Engineer: The target is a DUF6916 domain-containing protein from Betaproteobacteria.

Target sequence: MNVPSQAQLNDTLGQTYRLVLPWGESMPVELVRVSSGVPMNTRYCCYAAEFALPAGTQLGQAVYTLAPPAPGGDALSWPLLLTPIGPAEDGPVLMEAVFHYPVPQVQAESAGA

Starting minibinder sequence: SKLLEALVEELRKNVGNDSSILLKLAKEVLKQFGFSKKTRNRIISQLVHLVFQHPNVPVSEIIDSFALLVEAEQ

In silico complex, binder last:
């Protein structure tokens, strides 16, 4: 799958990602939270990441491109829907990405038998 | 409920776009559960992502999944 794993997100908690806007500009965003979500059923996994925007910045719901914090890491960018979930208390606006995908079938089917 | 079914159908038509009127209706439904504003915003965000990422899943399964989201926050 062409998305960040939950482990990759956890490993980079607190680090700065690059967010590319639909019109081509980019800005730094900080990964501030990674959480487990509620999967649709046992065949799915679900996790979420919250990103803090720079002070004074507001963005709407849209598909953005997200690049991880790594030297030469732009090759691993992901197009992701981000949704605003309101500001942190006295803090920056938070944007959420949710990753809700089928569990890879090879090992999961064997384990469920 | 019928309100949630209509919400899901309209969100699916506007996937990837801000649907402020529809989101206001969803927030009114969630007020009946006593959730804080922050919790309602997160639940709505999760619903938007659920609809966006699963365009071919029947509306009834989307609704069932949303019910699980609401239950998890209670």
């Amino acid at each position: 799958m062409n998305v960040p794993s939950q482990a990759q997100l956890n490993d980079t908690l607190g680090q700065t990602y690059r967010l590319v806007l639909p019109w081509g500009e980019s800005m730094p965003v900080e990964l501030v939270r990674v959480s487990s979500g509620v999967p649709m059923n046992t065949r799915y996994c679900c996790y979420a990441a919250e990103f803090a925007l720079p002070a004074g910045t507001q963005l709407g719901q849209a598909v953005y491109t997200l690049a991880p914090p790594a030297p030469g890491g732009d090759a691993l960018s992901w197009p992701l829907l981000l949704t605003p979930i309101g500001p942190a208390e006295d803090g920056p606006v938070l944007m959420e990405a949710v990753f809700h995908y089928p569990v890879p079938q090879v090992q999961a089917e064997s384990a469920g038998a | 409920s019928k309100l949630l079914e209509a919400l899901v159908e309209e969100l699916r038509k506007n996937v990837g776009n801000d649907s402020s009127i529809l989101l206001k209706l969803a927030k009114e439904v969630l007020k009946q559960f006593g959730f804080s504003k922050k919790t309602r915003n997160r639940i709505i965000s999760q619903l938007v992502h659920l609809v966006f990422q699963h365009p071919n899943v029947p509306v009834s399964e989307i609704i069932d999944s949303f019910a699980l989201l609401v239950e998890a926050e209670q």

Analyst: All structures and outcomes here are computed predictions, and none is confirmed by experiment.

Engineer: The first trial changes the binder's aspartate 18 to isoleucine. What happens?

Analyst: The modelled interface deteriorates, so the starting sequence remains the working design. Either side chain at this loop position only grazes the target's Gln61. Elsewhere, binder Leu50 reaches target Met40 while binder His54 stops resting against target His100, but the contacts offer no clear explanation.

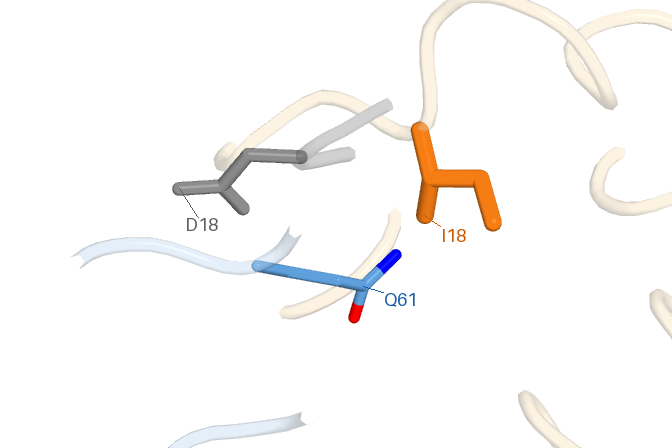
Aspartate 18 to isoleucine near target Gln61, with the old side chain gray, the new one orange and target residues blue. Throughout, dashed lines are the polar contacts of just the one model drawn; the description keeps to bonds found in a majority of the models.

Engineer: What about glutamine 53 to leucine, in the binder's third helix?

Analyst: It ranks about the same and is not kept. Glutamine hydrogen-bonds to the backbone of target Val98 and His100, whereas leucine lies against His100, and binder Val57 picks up target Met40. The new packing may offset the lost bonds.

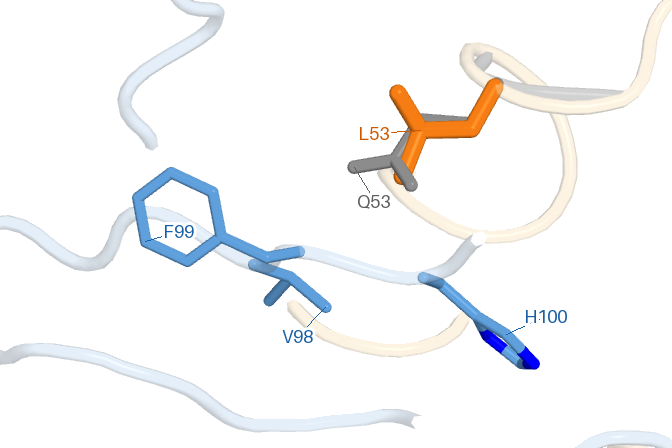
Glutamine 53 to leucine, with target Val98, Phe99 and His100.

Engineer: And leucine 68 to lysine, in the fourth helix?

Analyst: Predicted affinity is higher, and this becomes the working design. Leucine only brushes the target's Val38 to Met40 loop, while lysine hydrogen-bonds to the Met40 backbone. Its long, amine-tipped side chain plausibly suits an exposed backbone carbonyl. Nearby, binder Leu50 settles against target Met40 and His100, and binder His54 shifts its packing from those residues to target Tyr44.

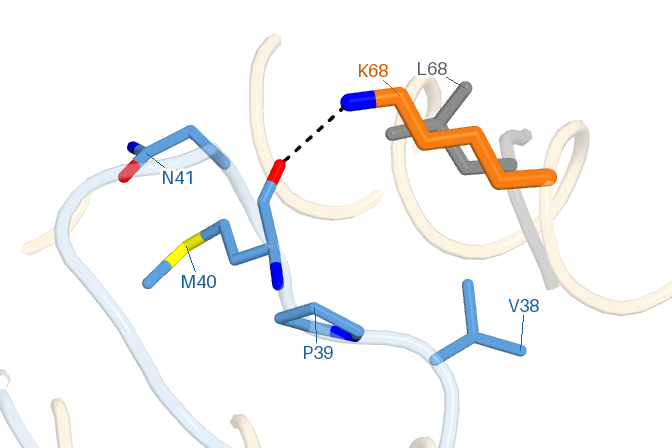
Leucine 68 to lysine beside target Val38, Pro39, Met40 and Asn41.

Engineer: Next come phenylalanine 52 to tryptophan, glutamate 61 to isoleucine and lysine 68 to phenylalanine.

Analyst: The variant ranks far worse, with no reliable placement on the target. Phenylalanine cannot make the lysine's hydrogen bond, and tryptophan may crowd the spot where binder Phe52 meets target Val63 and Leu81. Binder Glu61 only skims target Met40. No single change can be blamed.

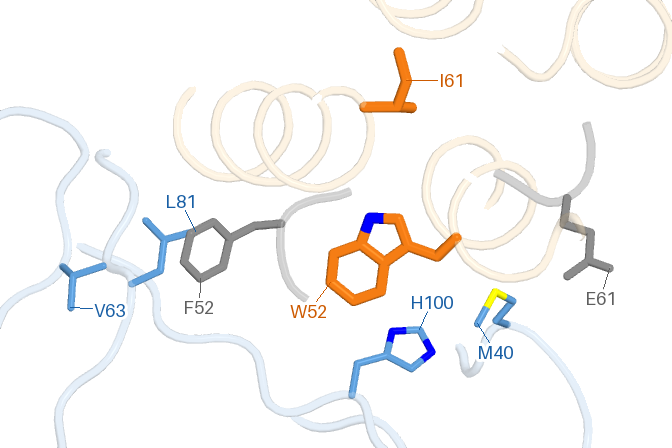
Phenylalanine 52 to tryptophan and glutamate 61 to isoleucine, overlaid on the earlier pose near target Met40, Val63 and Leu81.

Engineer: How do phenylalanine 52 to leucine, glutamine 53 to arginine and alanine 72 to glutamate fare?

Analyst: They come out far behind in the prediction. Binder Leu52 and Arg53 hardly reach target Leu81, and the earlier packing and backbone bonds are gone, although binder Glu72 now leans on target Val38. Binder Ser45 and His49 also lose their hydrogen bonds to target Thr83, suggesting the disturbance spreads along the helix.

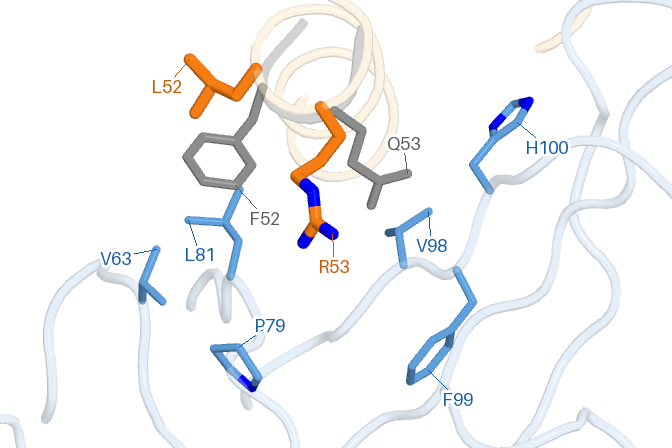
Glutamine 53 to arginine and phenylalanine 52 to leucine, with target Val63, Leu81, Val98 and His100.

Engineer: What does histidine 49 to isoleucine do by itself?

Analyst: It is predicted to diminish binding sharply, leaving the binder's position uncertain. This third-helix histidine nestles among target Leu81, Thr83, Ala97 and Val98, and hydrogen-bonds to Thr83 and the Glu96 backbone. Isoleucine has neither the flat ring nor its polar nitrogens, and this site probably needs that combination.

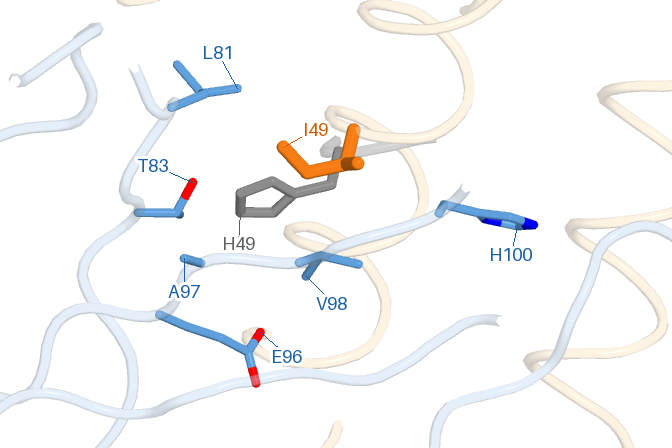
Histidine 49 to isoleucine among target Leu81, Thr83, Glu96, Ala97 and Val98.

Engineer: Suppose histidine 49 to isoleucine comes with glutamate 61 to arginine and lysine 68 to tryptophan.

Analyst: That also ranks far worse, without a dependable pose. Losing the histidine alone has a similar effect, so the other changes cannot be judged, although tryptophan also replaces the lysine that bonds to target Met40.

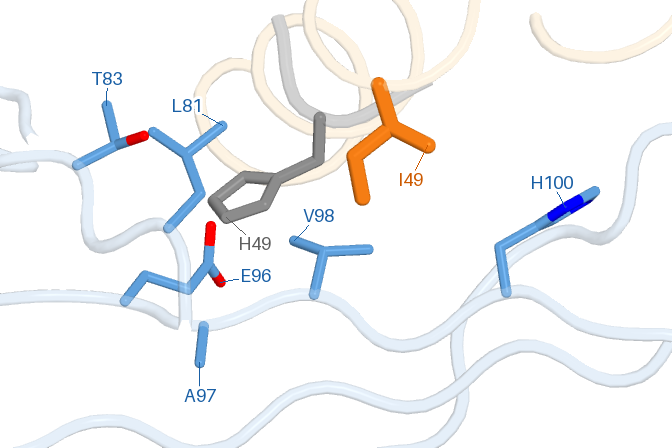
Histidine 49 to isoleucine in this combination, with target Leu81, Thr83, Glu96 and Val98.

Engineer: What about lysine 38 to tyrosine, phenylalanine 52 to lysine and glutamine 53 to asparagine?

Analyst: The modelled interface improves, and all three enter the working design. Binder Lys38, early in the third helix, makes only glancing contacts. Tyrosine there lies against target Glu50, Ile85 and Leu94 and hydrogen-bonds to target Arg33 and Glu50, so a ring with a hydroxyl seems to suit this partly greasy, partly charged patch. Binder Arg42 also gains contact with Ile85.

Binder Lys52 keeps target Leu81 but loses Val63, binder Asn53 lacks the glutamine's backbone bonds, and binder His54 leaves target Tyr44. The tyrosine is the likeliest source of the gain, but no trial isolates it.

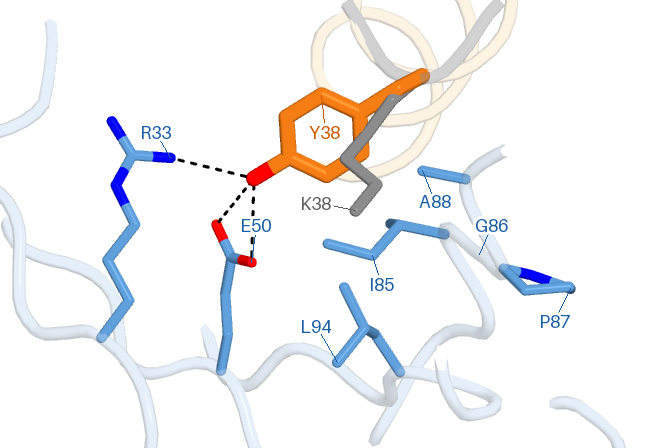
Lysine 38 to tyrosine, with target Arg33, Glu50, Ile85 and Leu94.

Engineer: How does serine 45 to leucine do?

Analyst: Predicted affinity is far lower, and no trustworthy pose emerges. The serine, one helical turn from binder His49, hydrogen-bonds to target Thr83 and Glu96. Leucine removes the hydroxyl and adds bulk in what appears to be a tight polar site.

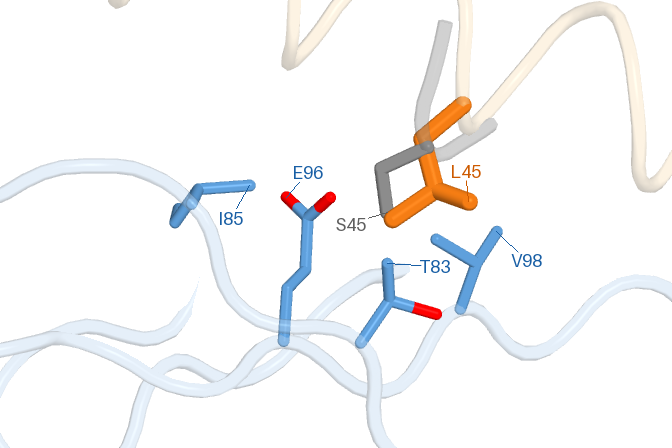
Serine 45 to leucine near target Thr83, Ile85, Glu96 and Val98.

Engineer: Now asparagine 41 to isoleucine, serine 45 to asparagine and glutamine 46 to tryptophan.

Analyst: These come out far behind, with the docking unresolved. In the working design, binder Asn41 touches target Ile85 and bonds to its backbone, and binder Gln46 rests on target Val98. Isoleucine has no polar side chain for that bond, and asparagine may be too large for the serine's site, but the effects cannot be separated.

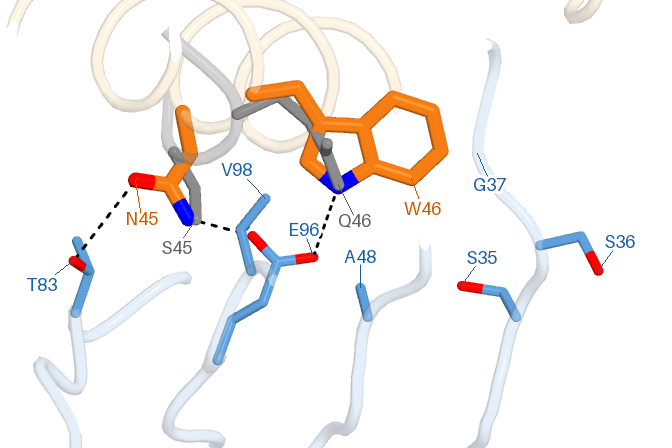
Glutamine 46 to tryptophan and serine 45 to asparagine, with target Ala48, Thr83, Glu96 and Val98.

Engineer: And glutamate 5 to lysine, histidine 49 to valine and serine 65 to alanine?

Analyst: The variant ranks worse. Binder position 5 makes no lasting contact either way, and binder Ala65 meets target Met40 as serine does. Valine retains only target Val98 from the histidine's network, while binder Ser45 loses its bond to target Thr83 and binder Val48 loses its packing there. That points toward position 49, without proving it.

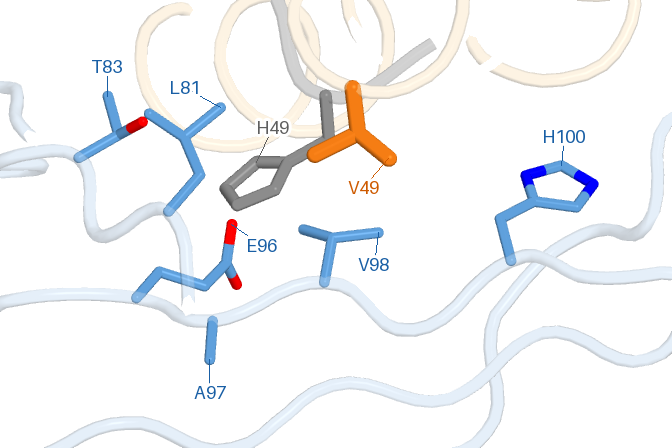
Histidine 49 to valine, with target Leu81, Thr83, Glu96 and Val98.

Engineer: What follows from serine 45 to leucine, leucine 50 to valine and serine 65 to alanine?

Analyst: The modelled interface deteriorates severely, and the binder finds no convincing position. Leucine at 45 could account for that by itself. The shorter valine might also fall short of target Met40 and His100, which binder Leu50 bridges.

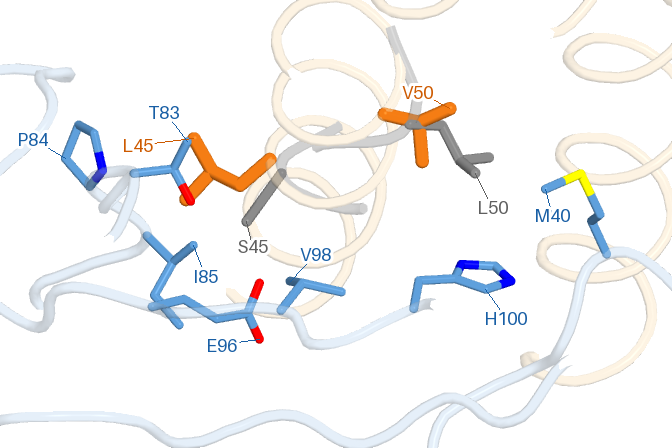
Serine 45 to leucine and leucine 50 to valine, overlaid on the earlier pose near target Met40, Thr83, Glu96 and His100.

Engineer: Take serine 45 to leucine with glutamine 46 to phenylalanine and leucine 69 to asparagine.

Analyst: Predicted affinity is much lower. In a shifted pose, binder Leu45 presses against target Thr83, Glu96 and Val98, binder Phe46 meets target Cys46 and His100, and binder Asn69 still touches target Val38. But the serine's bonds vanish, along with binder Asn41's bond to target Ile85 and the packing of binder Val48 on target Thr83 and binder His49 on target Leu81. The added bulk seems to displace the helix.

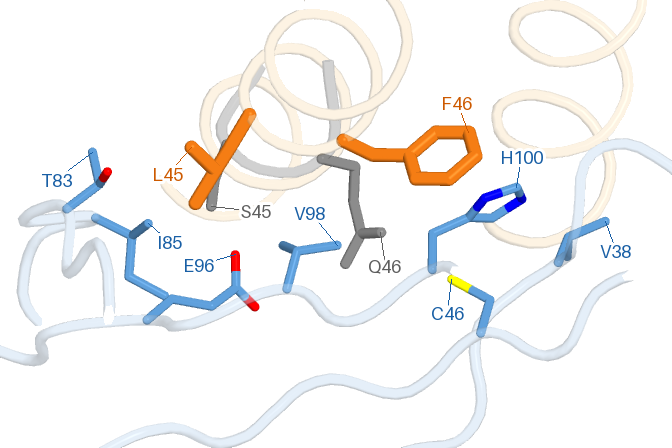
Serine 45 to leucine and glutamine 46 to phenylalanine, with target Cys46, Thr83, Glu96 and His100.

Engineer: What about histidine 49 to isoleucine, leucine 50 to lysine and histidine 54 to asparagine?

Analyst: It comes out behind in the prediction. The binder adopts another pose, where none of these residues stays in touch with the target. Gone are binder His49's network, binder Leu50's nonpolar bridge and the bond from binder loop residue His54 to the target's His100 backbone.

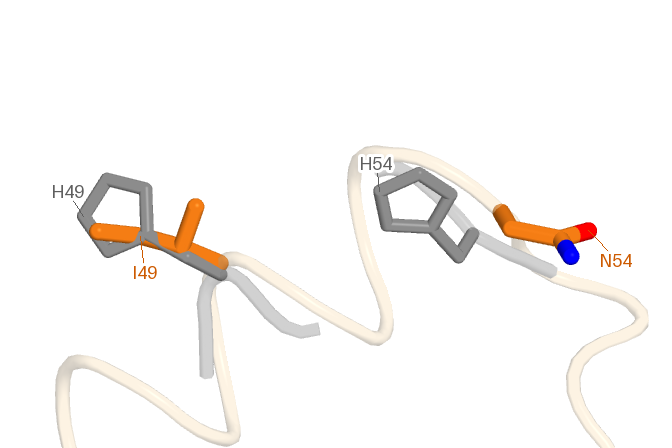
Histidine 49 to isoleucine and histidine 54 to asparagine, with the old binder overlaid on the new pose and no target residue close enough to draw.

Engineer: Then arginine 42 to glutamate, valine 57 to arginine and leucine 69 to valine?

Analyst: They are predicted to diminish binding greatly, and the placement becomes unreliable. Binder Arg42 sits near the like-charged target Arg33, but target Glu50 and Glu96 are also nearby and could repel a glutamate. The other changes alter nonpolar contacts, binder Val57 with target Met40 and binder Leu69 with target Val38, so the cause stays open.

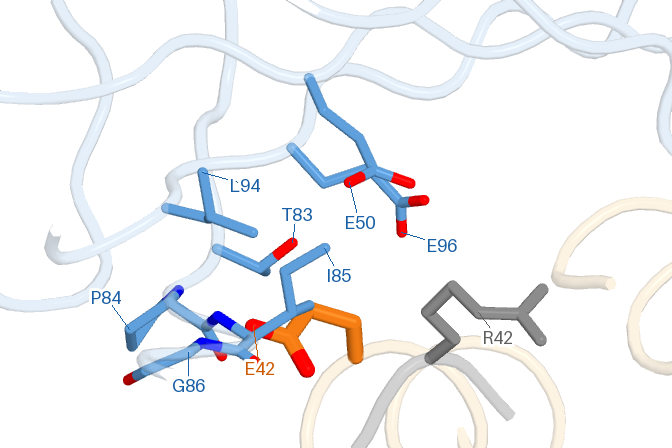
Arginine 42 to glutamate, overlaid on the earlier pose near target Glu50, Ile85 and Glu96.

Engineer: How does glutamine 46 to phenylalanine fare alone?

Analyst: Predicted affinity is essentially unchanged, and glutamine stays. The ring keeps target Val98 and adds Cys46 and His100, while binder Arg42 gains salt bridges to target Glu50 and Glu96 and a bond to target Ser35. However, binder Tyr38 loses target Ile85 and binder Leu50 loses target Met40, so gains and losses may cancel.

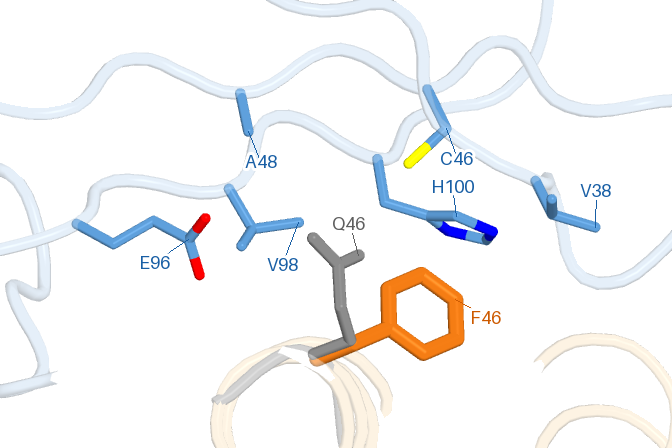
Glutamine 46 to phenylalanine, with target Cys46, Val98 and His100.

Engineer: And asparagine 56 to aspartate?

Analyst: The ranking holds about level, and the change is not adopted. Neither residue in this binder loop consistently touches the target, so the added charge presumably has little to act on.

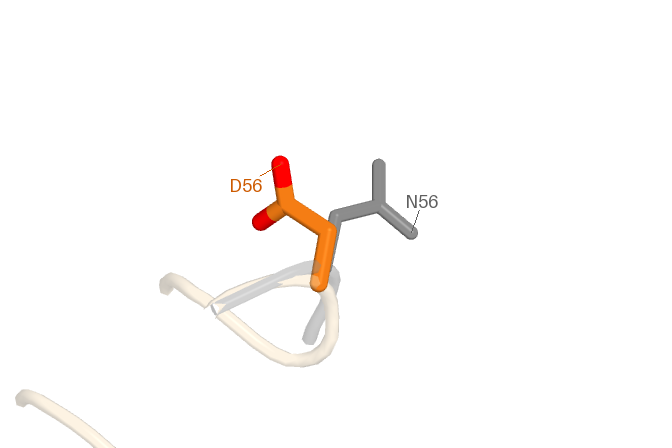
Asparagine 56 to aspartate, with no target residue close enough to draw.

Engineer: What of glutamine 46 to alanine, leucine 50 to asparagine and glutamate 61 to aspartate?

Analyst: The set ranks far worse and yields no credible pose. Alanine shortens the side chain that covers target Val98, and asparagine puts a polar group where leucine meets target Met40 and His100. Lost packing is a plausible cause, though the change at the fringe position 61 cannot be excluded.

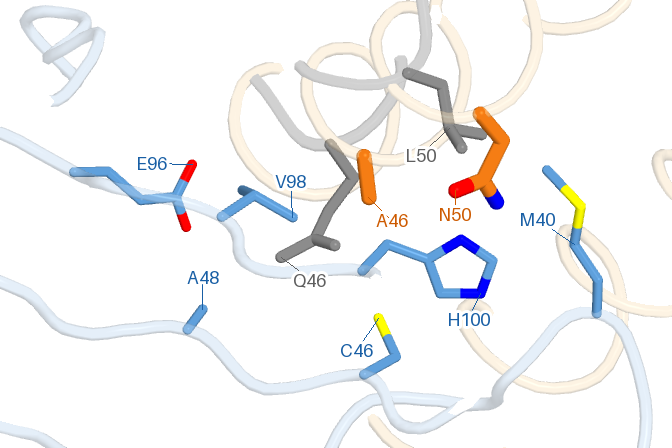
Leucine 50 to asparagine and glutamine 46 to alanine, with target Met40, Val98 and His100.

Engineer: What happens with asparagine 41 to proline?

Analyst: The modelled interface deteriorates drastically, with no well-defined pose. Proline cannot supply the asparagine's hydrogen bond to the target's Ile85 backbone, and it may also distort the binder's third helix.

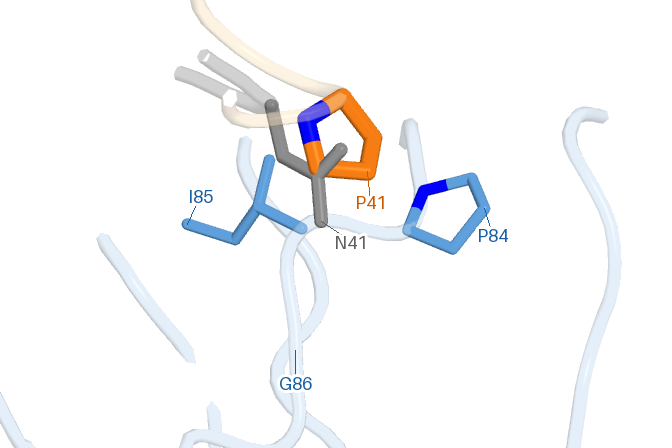
Asparagine 41 to proline, overlaid on the earlier pose near target Pro84, Ile85 and Gly86.

Engineer: Which design is best overall?

Analyst: The one carrying lysine 38 to tyrosine, phenylalanine 52 to lysine, glutamine 53 to asparagine and leucine 68 to lysine. It ranks far better than the start, with a confidently predicted interface.

Final sequence: SKLLEALVEELRKNVGNDSSILLKLAKEVLKQFGFSKYTRNRIISQLVHLVKNHPNVPVSEIIDSFAKLVEAEQ

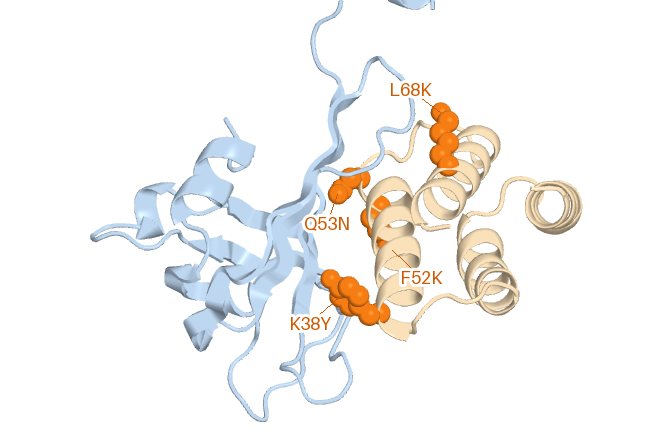
The final complex, with the target pale blue, the binder pale orange and side chains that differ from the start as orange spheres.

Engineer: So what does this target want from a binder?

Analyst: The predictions favor a helix anchored on the target's strands around Thr83 and Glu96 by a small hydroxyl at binder position 45 and a histidine at 49. On one side, they favor binder Asn41 bonding to the target's Ile85 backbone and, less certainly, binder Tyr38 reaching target Arg33 and Glu50. On the other, they favor binder Lys68 bonding to the target's Met40 backbone, probably supported by nonpolar packing from binder Leu50, Val57 and Leu69.

Binder positions 46, 53 and 56 tolerate some substitutions without a predicted gain. The predictions argue against leucine at 45, branched nonpolar residues at 49 and proline at 41, and more broadly against trading the central hydrogen bonds for hydrophobic bulk.